Edits to an antibody Fv against a mannitol phosphotransferase component

The target is the mannitol-specific phosphotransferase system IIBC component of Actinomadura luteofluorescens, or possibly one domain of it: MNGKDIRKLVIACDAGMGSSVMLAGQLRKALRKQDVAVEHTPVDAIPADADVVVCHTGLAARARRGAGGTPVIPFEVYLGDPAVDRLVKAIKDGGEVDA

The starting Fv, numbered sequentially along each of VH and VL, is: VH: EVKLHQSGAELVNPGASVKISCKAPGYSFTQYFMEWVKQRPGHGLEWIGEIDPEVQWTNYNEKFKDKATFTADTSSNTAYMQLSSLTSDDSAVYYCAKDAFYYWGQGTTVTVSS VL: DIELTQSPSSMYASLGERVTITCKASQDISGNVNWFQQKPGKSPKTLIYHADRLKDGVPSRFSGSGSGQDYSLIISSLEFEDMGIYYCLQLYDDPTTFGGGTKLELK

Structure prediction before any mutation:
């Protein structure tokens, strides 16, 4: 999937909403010039129209079960994670996202 | 088609303040930044800045940081821009926009009396 | 700031004519360009996003192209309802900036 085709980014969470709200805000800020909806949901409620799912590595298996064929990008740290940075760059510059 | 509804036209005195509202559908209000734009007749468009309605993060064009103040109310799905210390240079049409300018509001005309 | 230079600033065209409007950025913006139309007294209406993506509901006679610093809006066959002012805007870096506009008038 090319990053230019991503219209909806979902952060899948299972822990308190504070950390997912913070990450959603950081991603929305990073992507504020792109036509990409950024939202956060429980890992068991990933919407069918998500183009990419971002979650902590501890939730990746659950997220993949709930995401269908949608790419799941796991991260380890809430700030400065290389996987998240690569995703943002792919969306801005039109690079490939791991499909 | 337009999902963004702005408050009505304003006629104001120099030195006063005005607050413009922009209401968006609730299902999309927190997913995107709200953008604000100024258009003077015959002078093109200028980006004023933006706000993240969920976390209340603001980002202002340097030219407007002492002129405009953004707020957002998630309970009413409404964003606000306040313009302060109005002069005739502030007479313009002001737009809100969302989804990286995919959608535009209908505009709010502000006229500062001379 | 990233400057956008539109050409031409105004033009006349006949019904059915192919119209091309250009937008040149002062630096590479990686296709981060929108095009919108504004008719007198009306709000802007987005036509093209991401340089070459057609907004839903916009007639297929509109298209966009370009890369790097050079972008174009194309109307394949001009219709009467297409009169107005066309703008590009860049969505690559702060501040968001707009082209000066291209006024399209019927010949």
């Amino acid at each position: 999937m090319n990053g230019k085709d991503i219209r909806k980014l979902v952060i899948a969470c299972d822990a308190g909403m504070g950390s997912s709200v913070m990450l959603a805000g950081q991603l929305r800020k990073a992507l504020r010039k792109q036509d990409v909806a950024v939202e956060h949901t429980p890992v068991d409620a990933i919407p069918a129209d998500a183009d990419v799912v971002v979650c902590h590595t501890g939730l990746a298996a659950r997220a993949r079960r709930g995401a269908g064929g949608t790419p799941v990008i796991p991260f380890e740290v809430y700030l400065g994670d290389p996987a998240v940075d690569r995703l943002v760059k792919a969306i801005k510059d039109g690079g490939e996202v791991d499909a | 088609e337009v999902k963004l509804h702005q408050s009505g036209a304003e006629l104001v005195n120099p030195g006063a303040s005005v607050k413009i509202s922009c209401k968006a559908p609730g299902y999309s209000f927190t997913q995107y930044f709200m953008e604000w734009v100024k258009q003077r007749p015959g002078h093109g468009l200028e980006w004023i800045g933006e706000i993240d309605p969920e976390v209340q993060w603001t980002n202002y064009n340097e030219k407007f940081k002492d002129k405009a103040t953004f707020t957002a109310d998630t309970s009413s799905n409404t964003a606000y821009m306040q313009l302060s210390s109005l002069t005739s240079d502030d007479s313009a049409v002001y737009y809100c926009a969302k989804d990286a300018f995919y959608y535009w509001g209908q505009g709010t005309t502000v006229t500062v009396s001379s | 700031d990233i400057e956008l230079t539109q050409s031409p600033s105004s033009m006349y065209a006949s019904l059915g004519e192919r119209v091309t409007i250009t937008c040149k950025a002062s630096q590479d913006i990686s296709g981060n360009v929108n095009w919108f139309q504004q008719k007198p007294g009306k709000s802007p209406k987005t036509l093209i996003y991401h340089a070459d993506r057609l907004k839903d509901g916009v007639p297929s006679r509109f298209s966009g192209s370009g890369s790097g610093q050079d972008y174009s809006l194309i109307i394949s066959s001009l219709e009467f309802e297409d009169m107005g002012i066309y703008y590009c805007l860049q969505l690559y870096d702060d501040p968001t900036t707009f082209g000066g506009g291209t006024k399209l008038e019927l010949k």

None of these binders has been made or assayed, and all structures and binding effects are computed predictions.

The first design combines VH T30Y and D52N with VL Y49N and D93N. Originally, the VH T30 backbone hydrogen-bonds to target R28, VH D52 forms a salt bridge with that arginine, VL Y49 lies against and hydrogen-bonds to target R7, and VL D93 grazes target K33. Predicted binding is about the same, so the starting design is kept. The Fv shifts position, VH N52 and VL N49 find no lasting partner, and VH Q31 loses its backbone hydrogen bonds to the target. New contacts, including a hydrogen bond from VL N93 to target K92, may offset these losses.

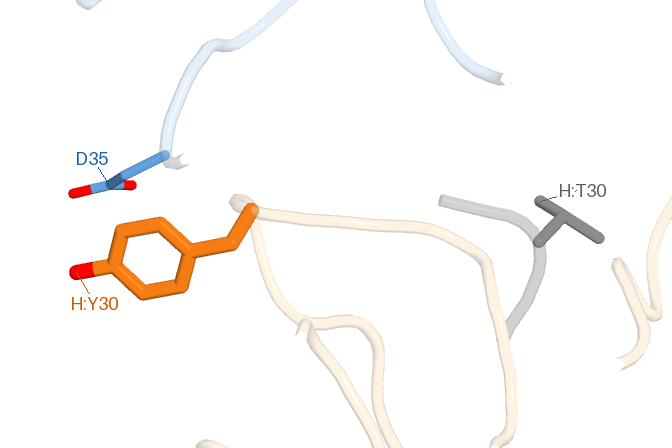
VH T30Y near target D35, with the old binder laid onto the new pose, the old side chain gray, the new one orange and target residues blue. In every panel, a dashed line is a polar contact in that particular model; the discussion ignores those that don't recur across predictions.

VL D93S changes only the aspartate that grazes target K33. Predicted binding is weaker. The serine makes no steady contact, and VL Y49 stops packing against target R7. Losing a negative charge near a lysine may matter, although so faint a contact explains little.

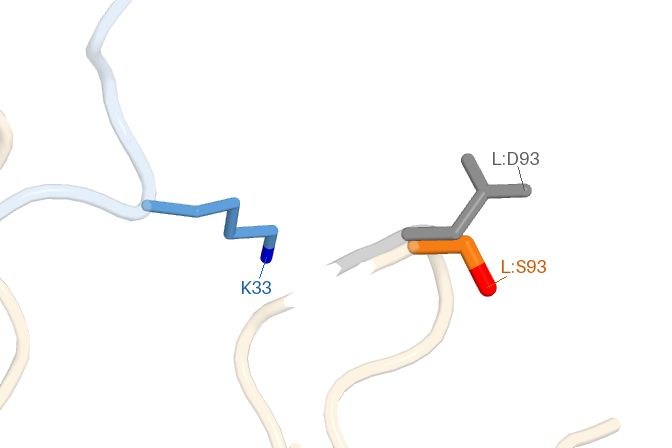
VL D93S beside target K33.

VH D52A replaces the CDR-H2 aspartate that rests against target R28 and pairs with its charge. Predicted binding is much weaker, and the Fv can no longer be placed reliably on the target. Alanine cannot form the salt bridge, which probably helps anchor this pose, although the first design accommodates asparagine here amid other edits.

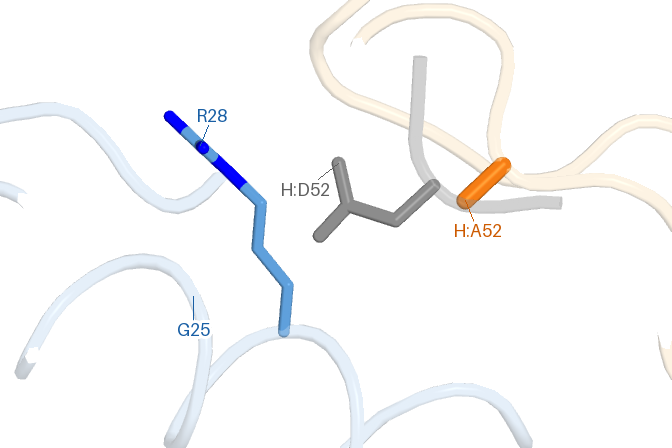
VH D52A with target G25 and R28.

VH D52K swaps the same partner of target R28 for a lysine. Again predicted binding is far weaker, with no dependable model of the complex. A long cationic side chain facing an arginine would plausibly turn attraction into repulsion.

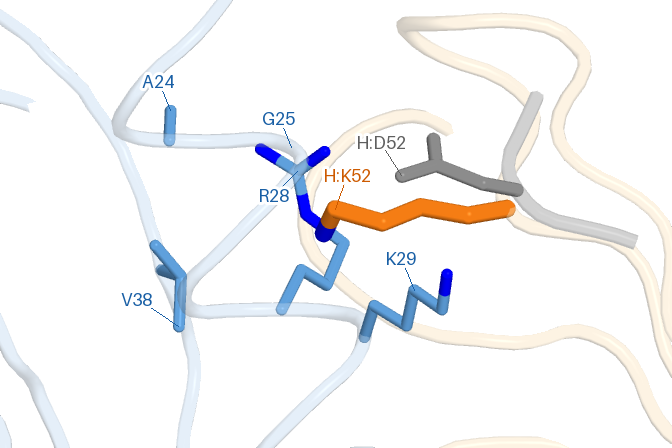
VH D52K laid onto the earlier design's pose, among target A24, G25, R28, K29 and V38.

VH Y32R alters a CDR-H1 tyrosine that lies along target D35, V36 and A37 and hydrogen-bonds to the A37 backbone. Predicted binding is stronger, and this becomes the best design so far. The arginine still packs against target V36 and A37, while forming a salt bridge with D35 and a hydrogen bond to the R7 backbone. It likely suits the site because its long stem preserves packing and its charged tip complements the aspartate.

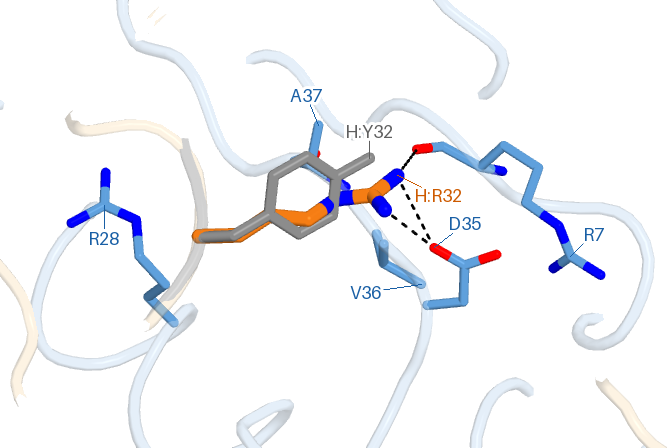
VH Y32R with target R7, R28, D35, V36 and A37.

With VH Y32R carried forward, VL T96N edits a CDR-L3 threonine that hydrogen-bonds to target K33. Predicted binding is essentially unchanged, and the edit is not kept. Asparagine makes the same bond, suggesting that either small polar side chain serves, even though some VH contacts lapse.

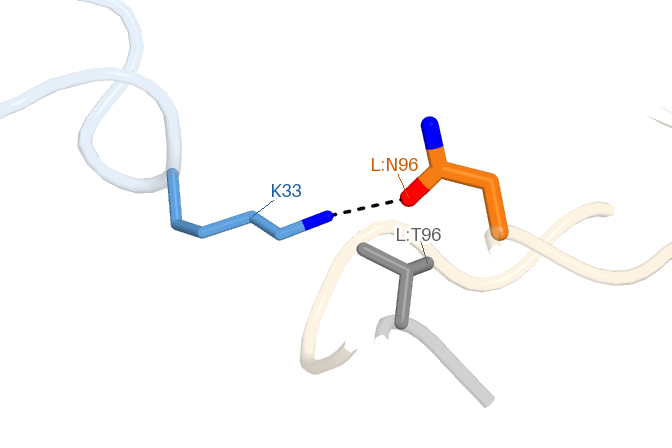
VL T96N beside target K33.

The next design brings together VH E50F and D52E with VL S30G and R53I. VH E50 forms salt bridges with target R32 and K33, and VH D52 with target R28. VL S30 contacts target K4 and D93, while VL R53 bonds to the target K4 backbone and pairs with target D5. Predicted binding is much weaker than for the best design so far, and no trustworthy pose emerges. Placing an aromatic ring where an acid met basic residues is a plausible cause, but the edits cannot be separated.

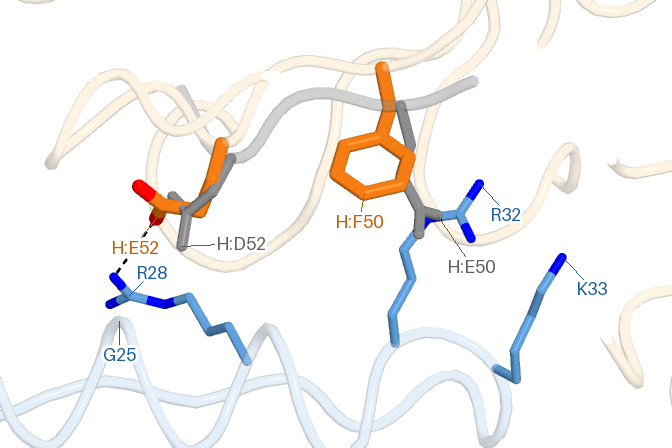
VH E50F and D52E with target G25, R28, R32 and K33.

VL Y92K replaces a CDR-L3 tyrosine that packs against target K92, bonds to it through the backbone and also hydrogen-bonds to target D93. The result is weaker predicted binding. The lysine holds no steady contact, and VH E50 loses its salt bridge to target K33. In this setting the tyrosine's contacts seem to be worth more than those gained elsewhere.

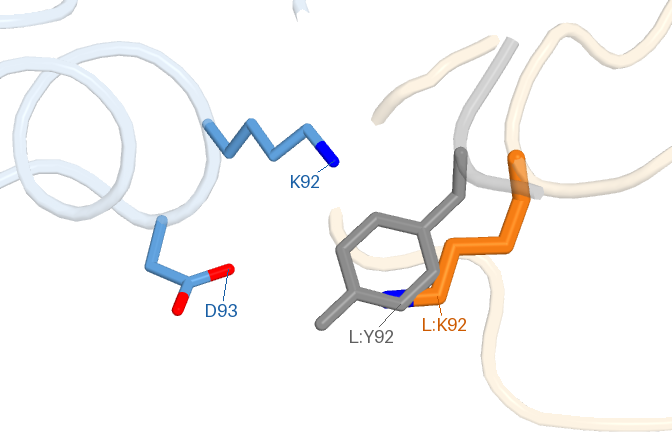
VL Y92K with target K92 and D93.

VH R32H edits the arginine that pairs with target D35, packs against V36 and A37, and reaches the target R7 backbone. Predicted binding weakens. Histidine hydrogen-bonds to target D35 and touches A37 but forms no salt bridge, and neighboring VH Q31 loses its backbone bond to target V38. A shorter, mostly neutral side chain appears to be a poor substitute here.

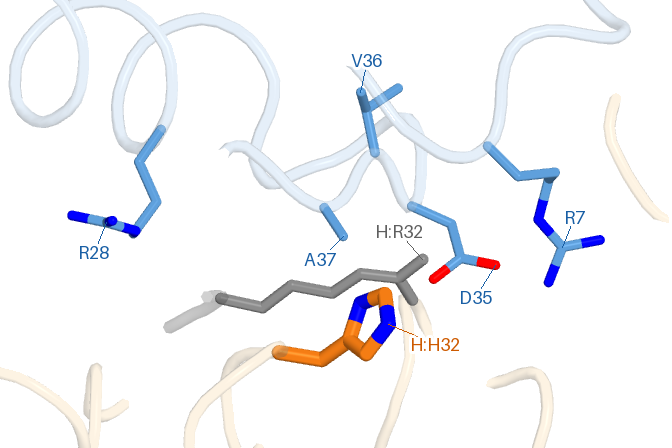
VH R32H with target R7, R28, D35, V36 and A37.

Another design combines VH D52G and D99P with VL R53H and D93V. VH D52 pairs with target R28, and VL R53 contacts target K4 and D5; VH D99 and VL D93 only skim target D35 and K33, respectively. Predicted binding stays about level, and none of the edits is retained. VH G52 and VL V93 have no lasting contacts, VH P99 remains marginal, and VL H53 still engages target K4 and D5. VH E35 and A100 pick up contacts with target K33, which may compensate. The VH D52 salt bridge thus appears dispensable in some combinations.

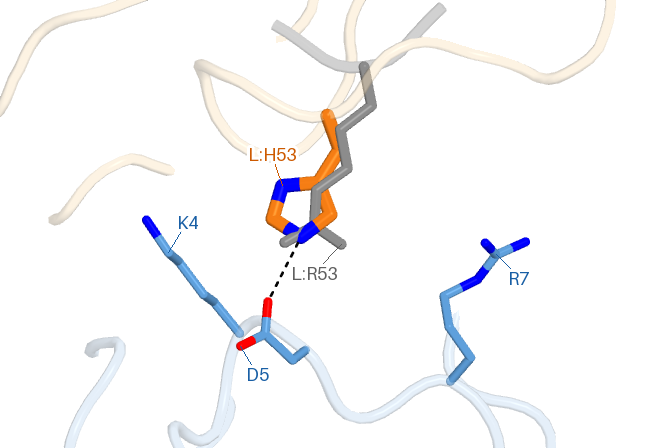
VL R53H with target K4, D5 and R7.

VH D99Y changes the CDR-H3 aspartate that sits at the edge of contact with target D35. Predicted binding is weaker. Although the tyrosine packs against that residue, the VH E50 salt bridge to target K33 and the VL Y92 hydrogen bond to target D93 disappear. The bulky ring may disturb more than it contributes.

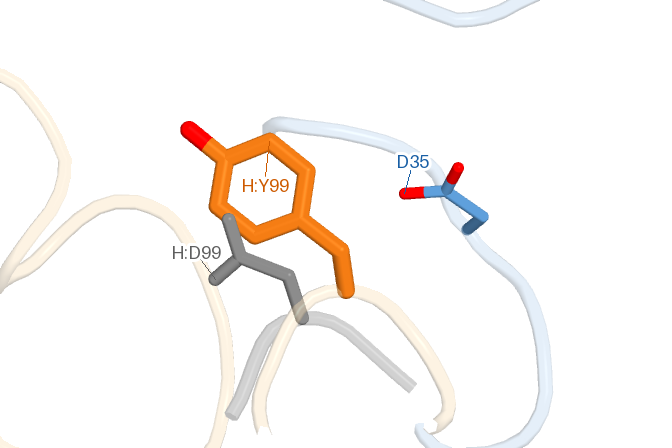
VH D99Y beside target D35.

VH Q31I replaces a glutamine that packs against target A37 and E39, hydrogen-bonds to E39 and makes a backbone-to-backbone bond with target V38. There is no appreciable change in predicted binding, so the glutamine stays. Isoleucine preserves the packing and backbone bond, which suggests that the side-chain hydrogen bond is not essential.

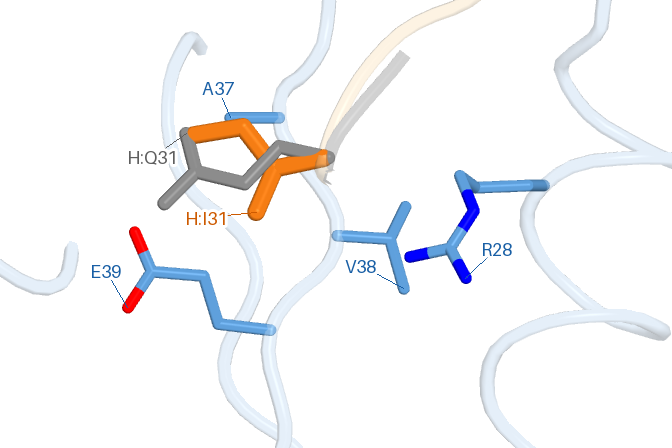
VH Q31I with target R28, A37, V38 and E39.

VL Y92R returns to the tyrosine that contacts target K92 and D93. Predicted binding is much weaker. Arginine forms a salt bridge with target D93, but the contacts with target K92 go, along with the VL S30 hydrogen bonds and the pairing of VH E50 with target K33. As with lysine, the new side chain apparently fails to make up for the tyrosine in this background.

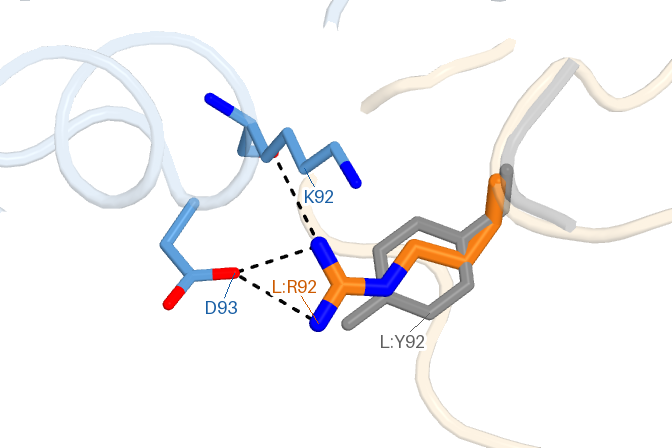
VL Y92R with target K92 and D93.

VH Q31N shortens the glutamine lying against target A37, V38 and E39 by a methylene group. Predicted binding is stronger, making this the best design so far. Asparagine keeps the glutamine's contacts and adds a backbone hydrogen bond to target R28, although VH E50 loses its salt bridge with target R32. The shorter amide may let CDR-H1 sit more snugly against the target strand and the adjacent helix.

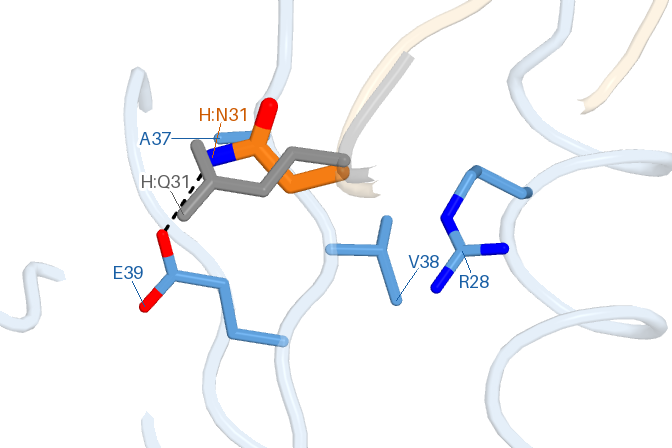
VH Q31N with target R28, A37, V38 and E39.

On the background of VH Q31N and Y32R, the next design adds VH A100L, F101L and Y102K with VL Y92K. VH A100 packs against target D35, VH F101 has no steady contact, VH Y102 brushes target R7 and D35, and VL Y92 contacts target K92 and D93. Predicted binding strengthens, and all four edits are carried forward. VH L100 spreads across target K33, Q34 and D35, VH K102 forms a salt bridge with D35, and VH R32 now bonds to the backbone of target Q34 and V36. VH L101 remains out of contact, and VL K92 only grazes target K33. A closer fit around this target loop is a likely explanation, but no single edit can be credited, and VL Y92K on its own weakened predicted binding earlier.

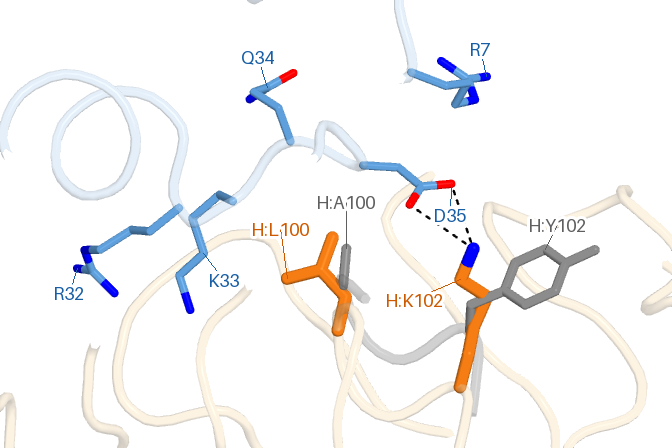
VH A100L and Y102K with target R7, R32, K33, Q34 and D35.

VH Y27F, N31I and R32F are then combined with VL D94N. VH Y27 skims target E39, VH N31 contacts target A37 through E39, VH R32 holds the target loop around D35, and VL D94 forms salt bridges with target R32 and K33. Predicted binding is far weaker than for the best design so far. VH F27 makes no steady contact, VH I31 lacks the backbone bond to target V38, VH F32 touches only target A37, and VL N94 is left with a hydrogen bond to target K33. Removing charged partners from both sides of the loop probably contributes, though individual effects are unresolved.

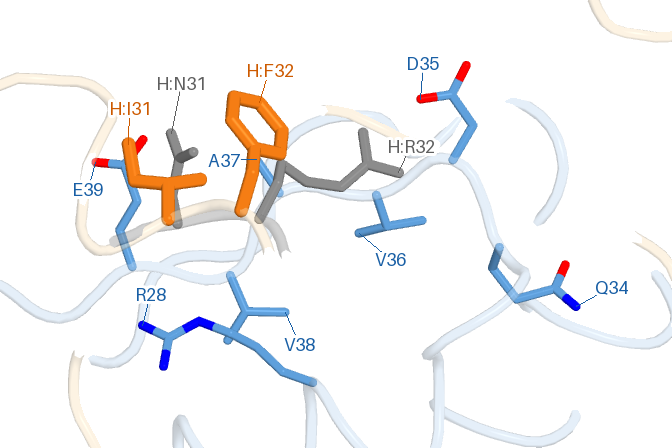
VH N31I and R32F with target R28, Q34, D35, V36, A37, V38 and E39.

A further design joins VH D52L and N59W with VL R53G and K92M. VH D52 pairs with target R28, VH N59 and VL K92 lightly touch target R32 and K33, respectively, and VL R53 sits near the like charge of target R7. Predicted binding is much weaker. The pose shifts, with VH L52 packing against target G25 and R28 and VH W59 against target K29, while VH N31 loses its backbone bond to target V38. The added hydrophobic contact seems not to repay the lost salt bridge and the displacement of CDR-H1, though any of the edits could contribute.

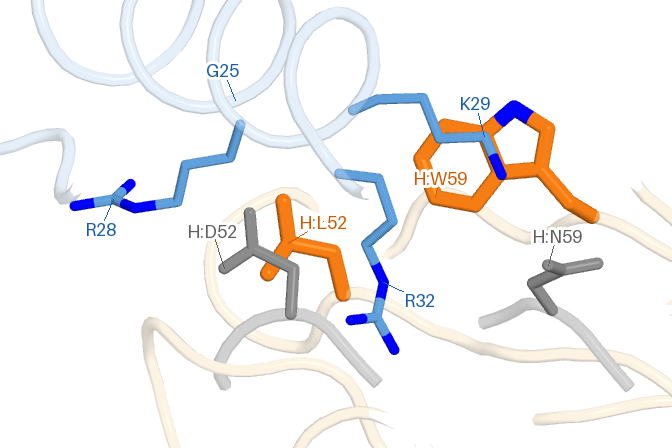
VH D52L and N59W with target G25, R28, K29 and R32.

The best design overall carries VH Q31N, Y32R, A100L, F101L and Y102K with VL Y92K. Its interface is modelled with confidence, and its predicted binding is much stronger than that of the starting Fv: VH: EVKLHQSGAELVNPGASVKISCKAPGYSFTNRFMEWVKQRPGHGLEWIGEIDPEVQWTNYNEKFKDKATFTADTSSNTAYMQLSSLTSDDSAVYYCAKDLLKYWGQGTTVTVSS VL: DIELTQSPSSMYASLGERVTITCKASQDISGNVNWFQQKPGKSPKTLIYHADRLKDGVPSRFSGSGSGQDYSLIISSLEFEDMGIYYCLQLKDDPTTFGGGTKLELK

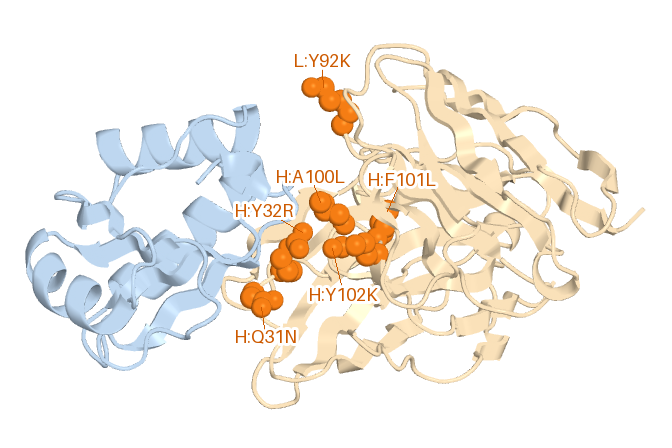
The whole final complex, with the target pale blue, the binder pale orange and side chains that differ from the start shown as orange spheres.

The predictions favor a binder that complements the charges along target R28 through E39. The basic target residues are best met by acids: VH D52 and E54 at R28, VH E50 at R32, and VL D94 at R32 and K33. Target D35 favors a long positive side chain, most clearly arginine at VH 32. Lysine at VH 102 and leucine at VH 100 also fit this loop, though they are supported only as part of a combination. At VH 31, asparagine does best, packing against target A37 and E39 while its backbone pairs with target V38. VH F33 and W57 supply aromatic packing against the target helix and the start of the loop.

The predictions disfavor alanine or lysine at VH 52, histidine at VH 32, tyrosine at VH 99, serine at VL 93, and a basic residue at VL 92 introduced alone. Combinations that replace the central charged residues with large hydrophobic ones also fare poorly. An added salt bridge or packing contact appears to help only when the surrounding interface holds together.